User: The target is the two-component system response regulator DesR from Arthrobacter.

Target sequence: MSIRLVIADDQALVRGALAALLGLEPDIEVVAELGDGTGVAAAVVEHSADVAMLDVEMPGLDGISAAAAVRRAAPSCRVLMVTTFGRPGYLKRAMQAGASGFVVKDTPARQLAEAVRRVHQGLRVVDPVLAAESLTAGDSPLTEREGEVLKAAYDGGTVADIAKSAMLSEGTVRNYLSAAMAKTGGRTRAEAVRIAEDNGWLL

Starting nanobody, numbered sequentially: QVQLVESGGGLVQAGGSLRLSCAASGFTVSDNHSAWYRQAPGKEREWVAAIEPIIGSKKYADSVKGRFTISRDNAKNTVYLQMNSLKPEDTAVYYCYVLADWEYWGQGTQVTVSA

This is the structural model for those sequences.
């Protein structure tokens, strides 16, 4: 009986290659391919998928958000995260969202197939280098709100725009931004964002 | 019932502008991930822009960055896409998307950009 696999990756060439290589495995059937996290939960339900292999960084709905959506819609479907950048903060966030595995994308295809089999069996699969780095790096110093405000301001949002959008006072937004700057140690918003992104504290 | 209704599409000359609206009922847009997608004839549906819940962080596809702006008006429970400097390759049916308790799509609105 084949493991029914959904693959979501924003890079069309990479997505197609993964689907082709994993589809060569006699016990794996790729039942859907998606270019972002949107539609992943619906595809899992529609195709009765056993495993969803999700890229973390996707331009529409990111893979961690998609993992949470899969968990809500189809709790029996296991989620395996794959990522180009093995940022320590991503591992914790992915596991909190309900992922069963977390590996880097440059893992050889046969090892990815084995990870799919293991998460389907109910095992947890974590890249051992990433696991070690996550223990060393510790938790993000940013709250969810602080990270969101920092990124919104870096992307060009004014304090007034963010306050209106979030239904917060401007003073509260300034406090979140100041805290995010202080906690990252960045002297500029660009530096603070770079530090946070390098550590996987933002998505 | 949950509903997304797009409006604002139409025919426009290259270089022109349009503003698309997506009015939501049955849930609150500010609490949920919202996005615009588009689909040209014979092509896959592609992501255009997203606005994240609560704080409203914005993201754009490379092909529209600098020309399009996503926004929302919480009082009107509406998401907008301001499209400037339109090109013929922007011609597509534009769909509103919201991820709430489930994935919701609008019916689509046609945008046609003539040379």
């Amino acid at each position: 009986m084949s493991i029914r696999l959904v693959i979501a990756d924003d890079q069309a060439l990479v997505r197609g290659a993964l689907a082709a290589l994993l589809g060569l495995e006699p016990d794996i059937e790729v039942v859907a391919e998606l270019g972002d996290g949107t539609g992943v939960a619906a595809a899992v339900v529609e195709h009765s998928a056993d495993v969803a292999m999700l890229d973390v960084e996707m331009p529409g709905l990111d893979g961690i958000s998609a993992a949470a959506a899969v968990r809500r819609a189809a709790p029996s479907c296991r989620v395996l995260m794959v990522t180009t950048f093995g940022r320590p903060g991503y591992l914790k966030r992915a596991m909190q969202a309900g992922a069963s595995g977390f590996v880097v994308k440059d893992t050889p295809a046969r090892q990815l197939a084995e990870a799919v089999r293991r998460v389907h069996q109910g095992l947890r699969v974590v890249d051992p280098v990433l696991a070690a780095e996550s223990l060393t790096a510790g938790d993000s110093p940013l709250t969810e709100r602080e990270g969101e405000v920092l990124k919104a301001a870096y992307d060009g949002g004014t304090v007034a725009d963010i306050a209106k959008s979030a239904m917060l006072s401007e003073g509260t937004v300034r406090n979140y931004l100041s805290a995010a700057m202080a906690k990252t140690g960045g002297r500029t918003r660009a530096e603070a964002v770079r530090i946070a992104e390098d550590n996987g504290w933002l998505l | 019932q949950v509903q997304l209704v797009e409006s604002g599409g139409g025919l426009v000359q290259a270089g022109g502008s349009l503003r698309l609206s997506c009015a939501a009922s049955g849930f609150t847009v500010s609490d949920n991930h919202s996005a615009w997608y588009r689909q040209a004839p014979g092509k896959e549906r592609e992501w255009v822009a997203a606005i994240e819940p609560i704080i409203g962080s914005k993201k754009y596809a490379d092909s529209v960055k600098g020309r399009f702006t996503i926004s929302r008006d919480n009082a009107k429970n509406t998401v907008y896409l301001q499209m400037n400097s339109l090109k013929p390759e922007d011609t597509a049916v534009y769909y509103c998307y919201v991820l709430a308790d489930w994935e919701y799509w609008g019916q689509g609105t046609q945008v046609t950009v003539s040379a």

All structures and binding effects here come from computer predictions, not measurements.

True or false: His33Tyr would cost the binder some predicted binding. In CDR1, His33 rests against the target's Leu61.

Reply: True, predicted binding declines, and the starting design remains the current lead. The model cannot place this variant reliably, so contacts offer no explanation.

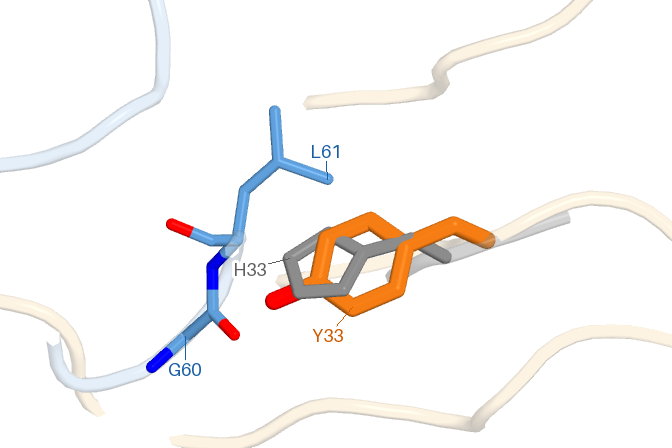
His33Tyr near the target's Gly60 and Leu61, with the old side chain gray, the new one orange and target residues blue. Each close-up shows one of several predicted models, with close polar atoms joined by dashes; the discussion ignores those that don't recur across predictions.

User: Is predicted binding lost with Ile54Glu/Tyr97Thr? Ile54 in CDR2 lies against the target's Arg145, and Tyr97 in CDR3 against its Thr38.

Reply: Yes, it falls sharply, leaving no dependable pose. Both mutations shrink a nonpolar surface, but either could be responsible.

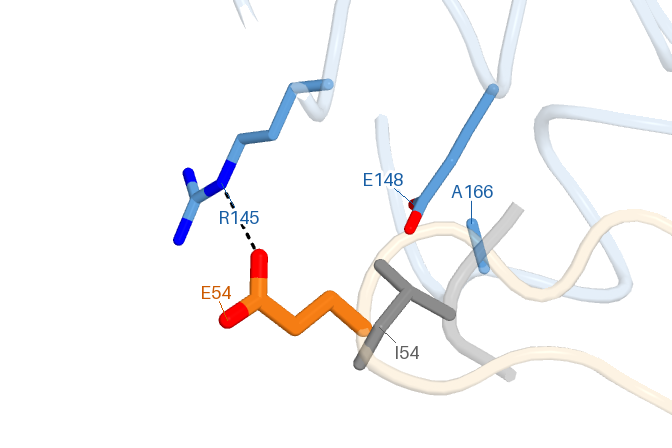
Ile54Glu beside the target's Arg145, Glu148 and Ala166.

User: Is the effect of Tyr97Asp alone, at that Thr38 contact, positive, negative or null for predicted affinity?

Reply: Strongly negative in the model, and the pose is uncertain. A short, charged side chain probably cannot replace the ring covering the target's Thr38.

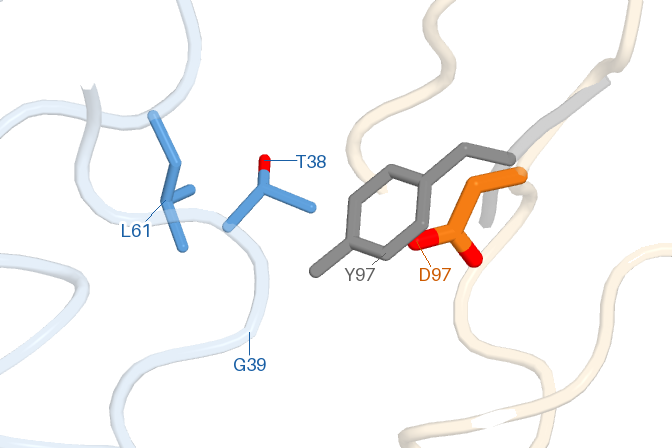
Tyr97Asp overlaid on the earlier pose, near the target's Thr38, Gly39 and Leu61.

User: Can you tell me whether Glu52Ile/Ile54Leu/Ser57Gly/Tyr97Glu improves or worsens modelled binding? In CDR2, Glu52 has no steady contact and Ser57 hydrogen-bonds to the target's Glu148 backbone. Ile54 and Tyr97 meet its Arg145 and Thr38.

Reply: It worsens modelled binding greatly, with no clear placement. Another acid at position 97 is a plausible cause, though the other mutations may contribute.

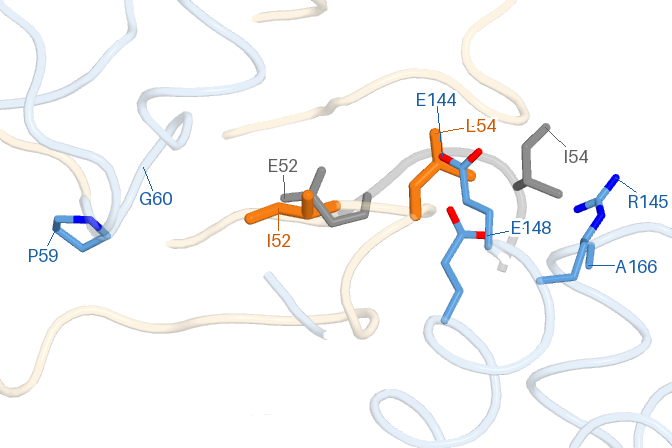
Ile54Leu and Glu52Ile overlaid on the earlier pose, near the target's Pro59, Arg145 and Glu148.

User: Comment on whether Ile54Val, at the contact with the target's Arg145, favours or disfavours predicted binding.

Reply: It does neither in the prediction, so Ile54 stays. Valine only grazes the target's Arg145, Glu148, Ser165 and Ala166, suggesting that tight packing here matters little.

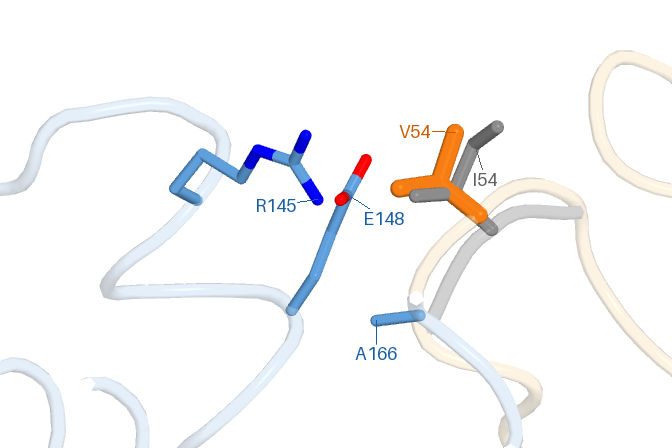
Ile54Val beside the target's Arg145, Glu148 and Ala166.

User: True or false: Glu103Thr would weaken predicted binding. Glu103 in CDR3 hydrogen-bonds to the target's Gly39 backbone.

Reply: True, predicted binding drops steeply and the pose becomes unreliable. The target's Gly39 leads into a helix, where exposed backbone NH groups suit a carboxylate. Threonine probably lacks the reach and charge.

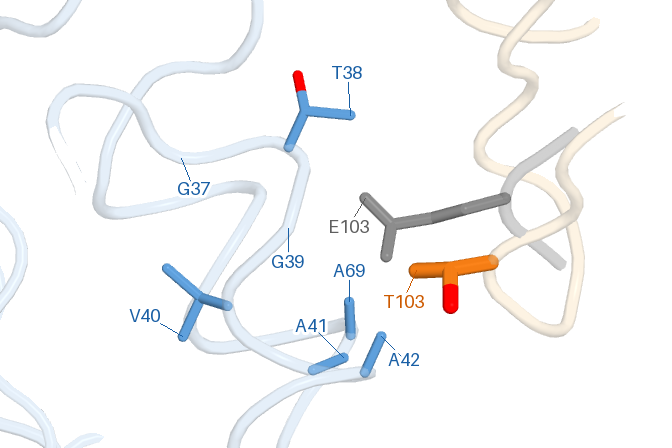
Glu103Thr near the target's Gly39, Val40, Ala41 and Ala42.

User: Is predicted binding lost with Ser57Arg, which replaces the serine bonded to the target's Glu148 backbone?

Reply: No, predicted binding improves, making this the current lead. Arg57 lies against the target's Lys151 and Ala152 and hydrogen-bonds to its Leu203 backbone. The binder's Lys59 also gains a bond to the target's Gly60 backbone. The added reach seems to outweigh the like charge of Lys151.

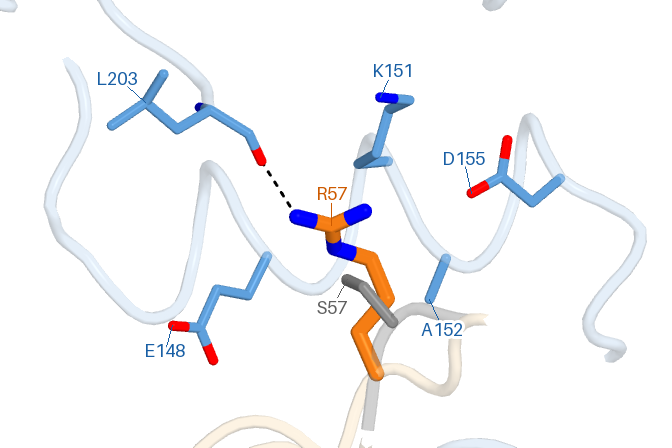
Ser57Arg among the target's Glu148, Lys151, Ala152 and Leu203.

User: Is the predicted effect of His33Thr/Ile55Met/Arg57Val/Asp101Tyr positive, negative or null? Arg57 has the contacts just described, His33 touches the target's Leu61, and Asp101 in CDR3 brushes its Arg72. Ile55 in CDR2 packs against the target's Glu148 and Val149, with backbone bonds to Glu148 and Ser165.

Reply: Predicted affinity is far lower, without a trustworthy pose. Valine cannot reproduce arginine's reach or hydrogen bonding, but no mutation is isolated here.

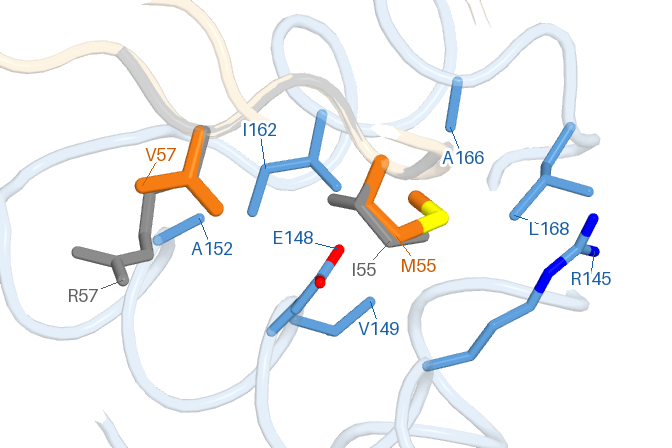
Ile55Met and Arg57Val overlaid on the earlier pose, near the target's Glu148, Val149 and Ala152.

User: Does His33Met/Ile54Glu/Arg57Asp/Ala100Trp improve or worsen modelled binding? His33 and Arg57 sit as before, Ile54 now only skims the target around Arg145, and the backbone of Ala100 in CDR3 bonds to the target's Arg72.

Reply: Modelled binding is much worse, and placement is uncertain. Two new acids near the target's Glu148 may be repelled, although the other changes could matter too.

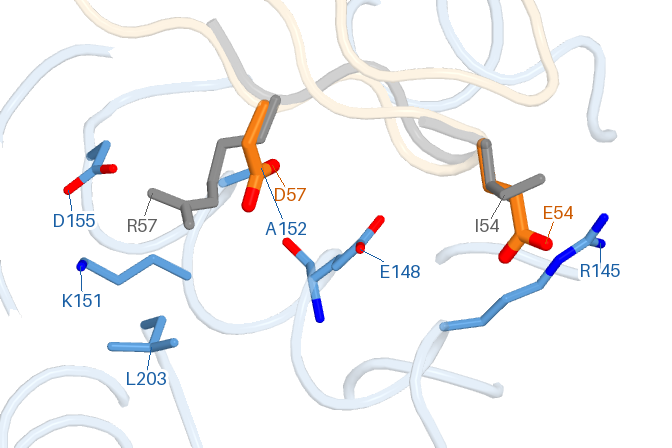
Arg57Asp and Ile54Glu overlaid on the earlier pose, near the target's Arg145, Glu148 and Lys151.

User: Comment on whether Glu52Lys/Gly56His, both in CDR2, favours predicted binding. Glu52 lightly touches the target's Glu148, and Gly56 its Ser165.

Reply: It favours binding in the model and becomes the current lead. Lys52 forms a salt bridge with the target's Glu148 and hydrogen-bonds to its Leu203 backbone, while His56 bonds to its Ser165. Arg57 now pairs with Glu148 too. Turning repulsion into attraction likely helps, though the two mutations' shares are unknown.

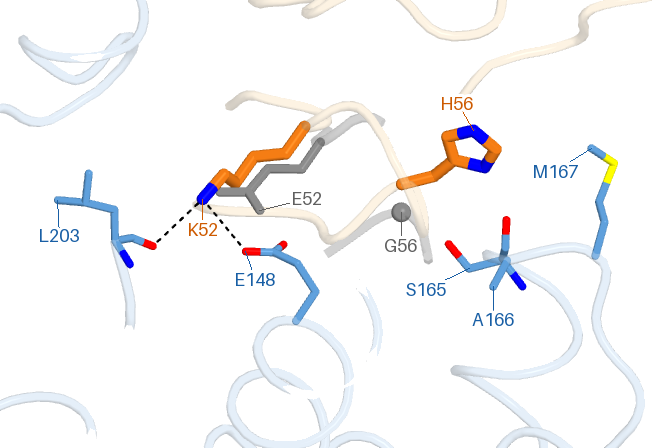
Glu52Lys and Gly56His near the target's Glu148, Ser165 and Leu203.

User: True or false: Asp31Pro/His33Tyr/His56Gly/Arg57Ser would cost predicted binding. Asp31 in CDR1 has no steady contact, His33 meets the target's Leu61, His56 bonds to its Ser165, and Arg57 spans its Glu148, Lys151, Ala152 and Leu203.

Reply: True, the predicted loss is large. Pro31 makes no lasting contact, Tyr33 packs against the target's Gly60 and Leu61 and bonds to the Leu61 backbone, and Gly56 keeps a backbone bond to Ser165. Ser57 only hydrogen-bonds to Glu148. Losing arginine's wider contacts is a likely contributor, given its earlier benefit.

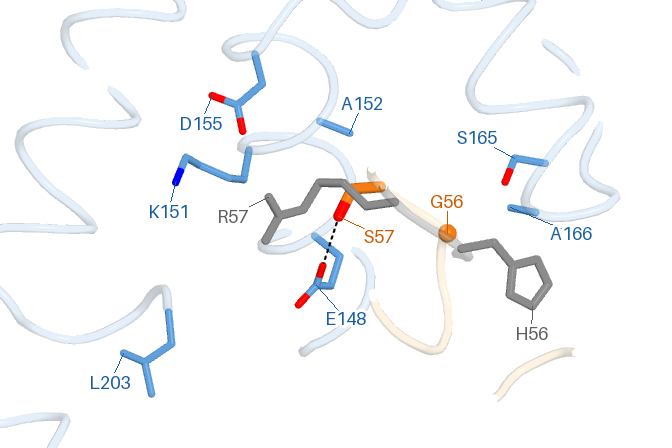
Arg57Ser and His56Gly near the target's Glu148, Lys151, Ser165 and Leu203.

User: Is predicted binding lost with Ile54Arg/Ile55Leu/Arg57Ser/Leu99Val? Ile54 touches the target's Arg145, and Ile55 nestles among its Arg145, Glu148, Val149 and Ala166. Arg57 bridges to its Glu148, and Leu99 in CDR3 covers its Leu61 and Ala69.

Reply: Yes, predicted binding falls a long way, with no settled pose. Arg57 is removed again, and Arg54 may repel the target's Arg145, but the causes cannot be separated.

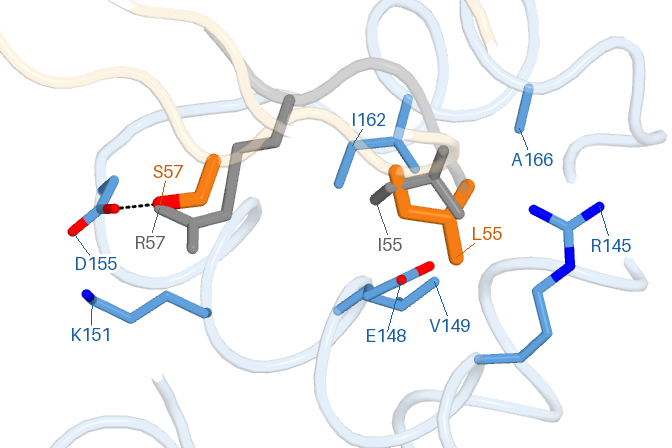
Ile55Leu and Arg57Ser near the target's Glu148, Val149, Lys151 and Ala166.

User: Is the predicted effect of Tyr97Arg, replacing the ring against the target's Thr38, positive, negative or null?

Reply: Heavily negative for predicted affinity, and the pose is unresolved. Since either charge fares poorly here, the site probably prefers an uncharged ring.

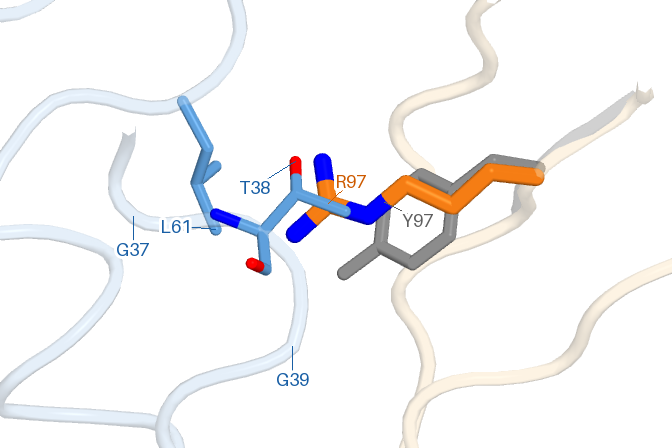
Tyr97Arg overlaid on the earlier pose, near the target's Thr38, Gly39 and Leu61.

User: Does His33Tyr alone improve or worsen modelled binding in the current lead, where His33 still touches the target's Leu61?

Reply: Neither; modelled binding is about the same, and the lead keeps His33. Tyr33 packs against the target's Gly60 and Leu61 and hydrogen-bonds to both backbones, without evident benefit. It scored worse in the starting design, so its effect appears to depend on the surrounding sequence.

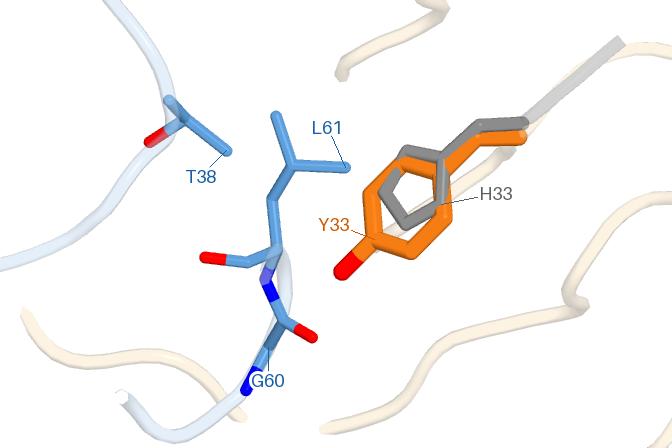
His33Tyr beside the target's Thr38, Gly60 and Leu61.

User: Comment on whether Lys59Phe/Tyr97Phe/Leu99Phe/Glu103Asp favours predicted binding. Lys59 in CDR2 grazes the target's Met58 and Gly60. Tyr97 covers its Thr38, Leu99 covers its Leu61 and Ala69, and Glu103 bonds to its Gly39 and Ala42 backbones.

Reply: It strongly disfavours predicted binding and gives no convincing pose. Aspartate may fall short of the target's helix, or Phe99 may crowd it, but neither is tested alone.

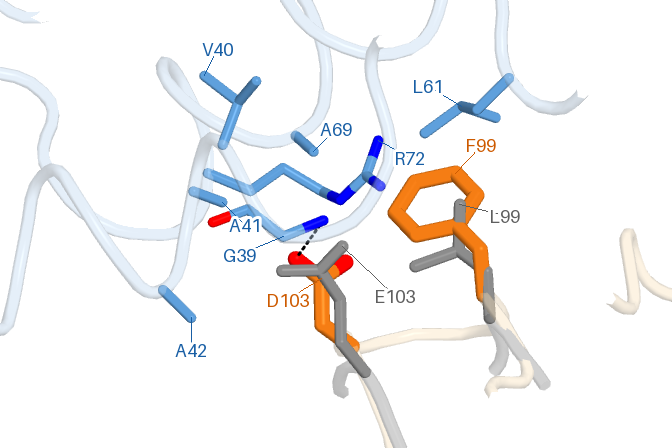
Glu103Asp and Leu99Phe near the target's Gly39, Ala42, Leu61 and Ala69.

User: True or false: Asn32Lys/His33Tyr/Ser34Ala/His56Ser would cost predicted binding. Asn32 and Ser34 in CDR1 have no steady contacts, His33 meets the target's Leu61, and His56 bonds to its Ser165.

Reply: False; predicted binding rises, and this becomes the current lead. Lys32 and Ala34 make no lasting contacts, Tyr33 again bonds to the target's Gly60 and Leu61 backbones, and Ser56 rests against its Ser165. The binder's Trp102 gains packing with the target's Ala42 and Val45, and Arg57 with its Glu148, while Ile55 loses its backbone bond to Ser165. Tyr33 alone was neutral, so the other mutations may help seat the loops, though none can be credited individually.

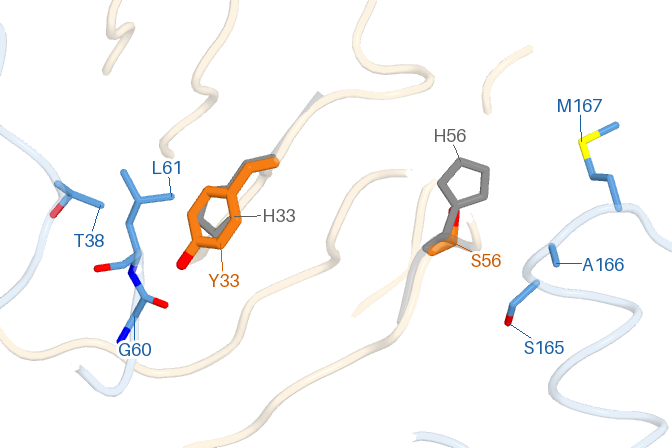
His33Tyr and His56Ser near the target's Gly60, Leu61 and Ser165.

User: Which design is best overall, and what does this target want from a binder?

Reply: That last variant, which is predicted to bind far better than the start and has a confidently modelled interface. It carries Asn32Lys/His33Tyr/Ser34Ala/Glu52Lys/Gly56Ser/Ser57Arg.

Final sequence: QVQLVESGGGLVQAGGSLRLSCAASGFTVSDKYAAWYRQAPGKEREWVAAIKPIISRKKYADSVKGRFTISRDNAKNTVYLQMNSLKPEDTAVYYCYVLADWEYWGQGTQVTVSA

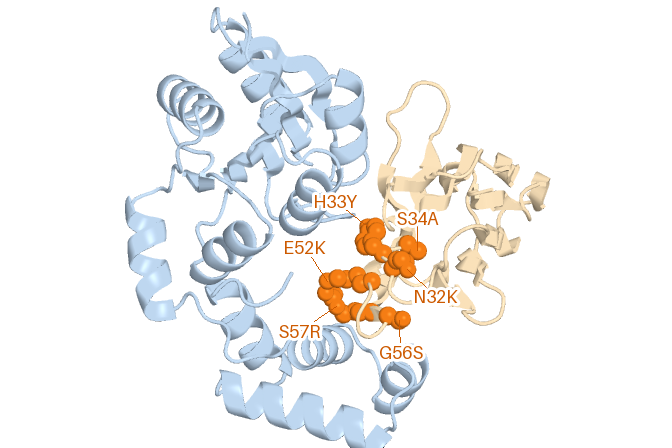
The final complex, with the target pale blue, the binder pale orange and side chains that differ from the start as orange spheres.

The predictions favour a binder that spans two patches. Around the target's Glu148 and Leu203, they favour long, positive side chains: arginine at binder position 57, which helps by itself, and lysine at 52, which helps as part of a pair. Ile55 supplies nonpolar packing against the target's Val149 and Ala166, while binder position 54 accepts isoleucine or valine.

At the other patch, they favour Tyr97 against the target's Thr38, and Glu103 reaching the backbone from Gly39 to Ala42. The binder's Leu99 and Trp102 add hydrophobic contacts, and Tyr33 can hydrogen-bond to the target's Gly60 and Leu61. Framework residues also take part, though none is varied: Tyr37 meets the target's Asp36 and Thr38, Trp47 its Pro59 and Gly60, and Glu44 its Arg15.

The predictions argue most clearly against a charge at binder position 97 or threonine at 103. Replacing Arg57 or putting a charge at 54 also looks unfavourable, although that evidence comes from variants with several mutations.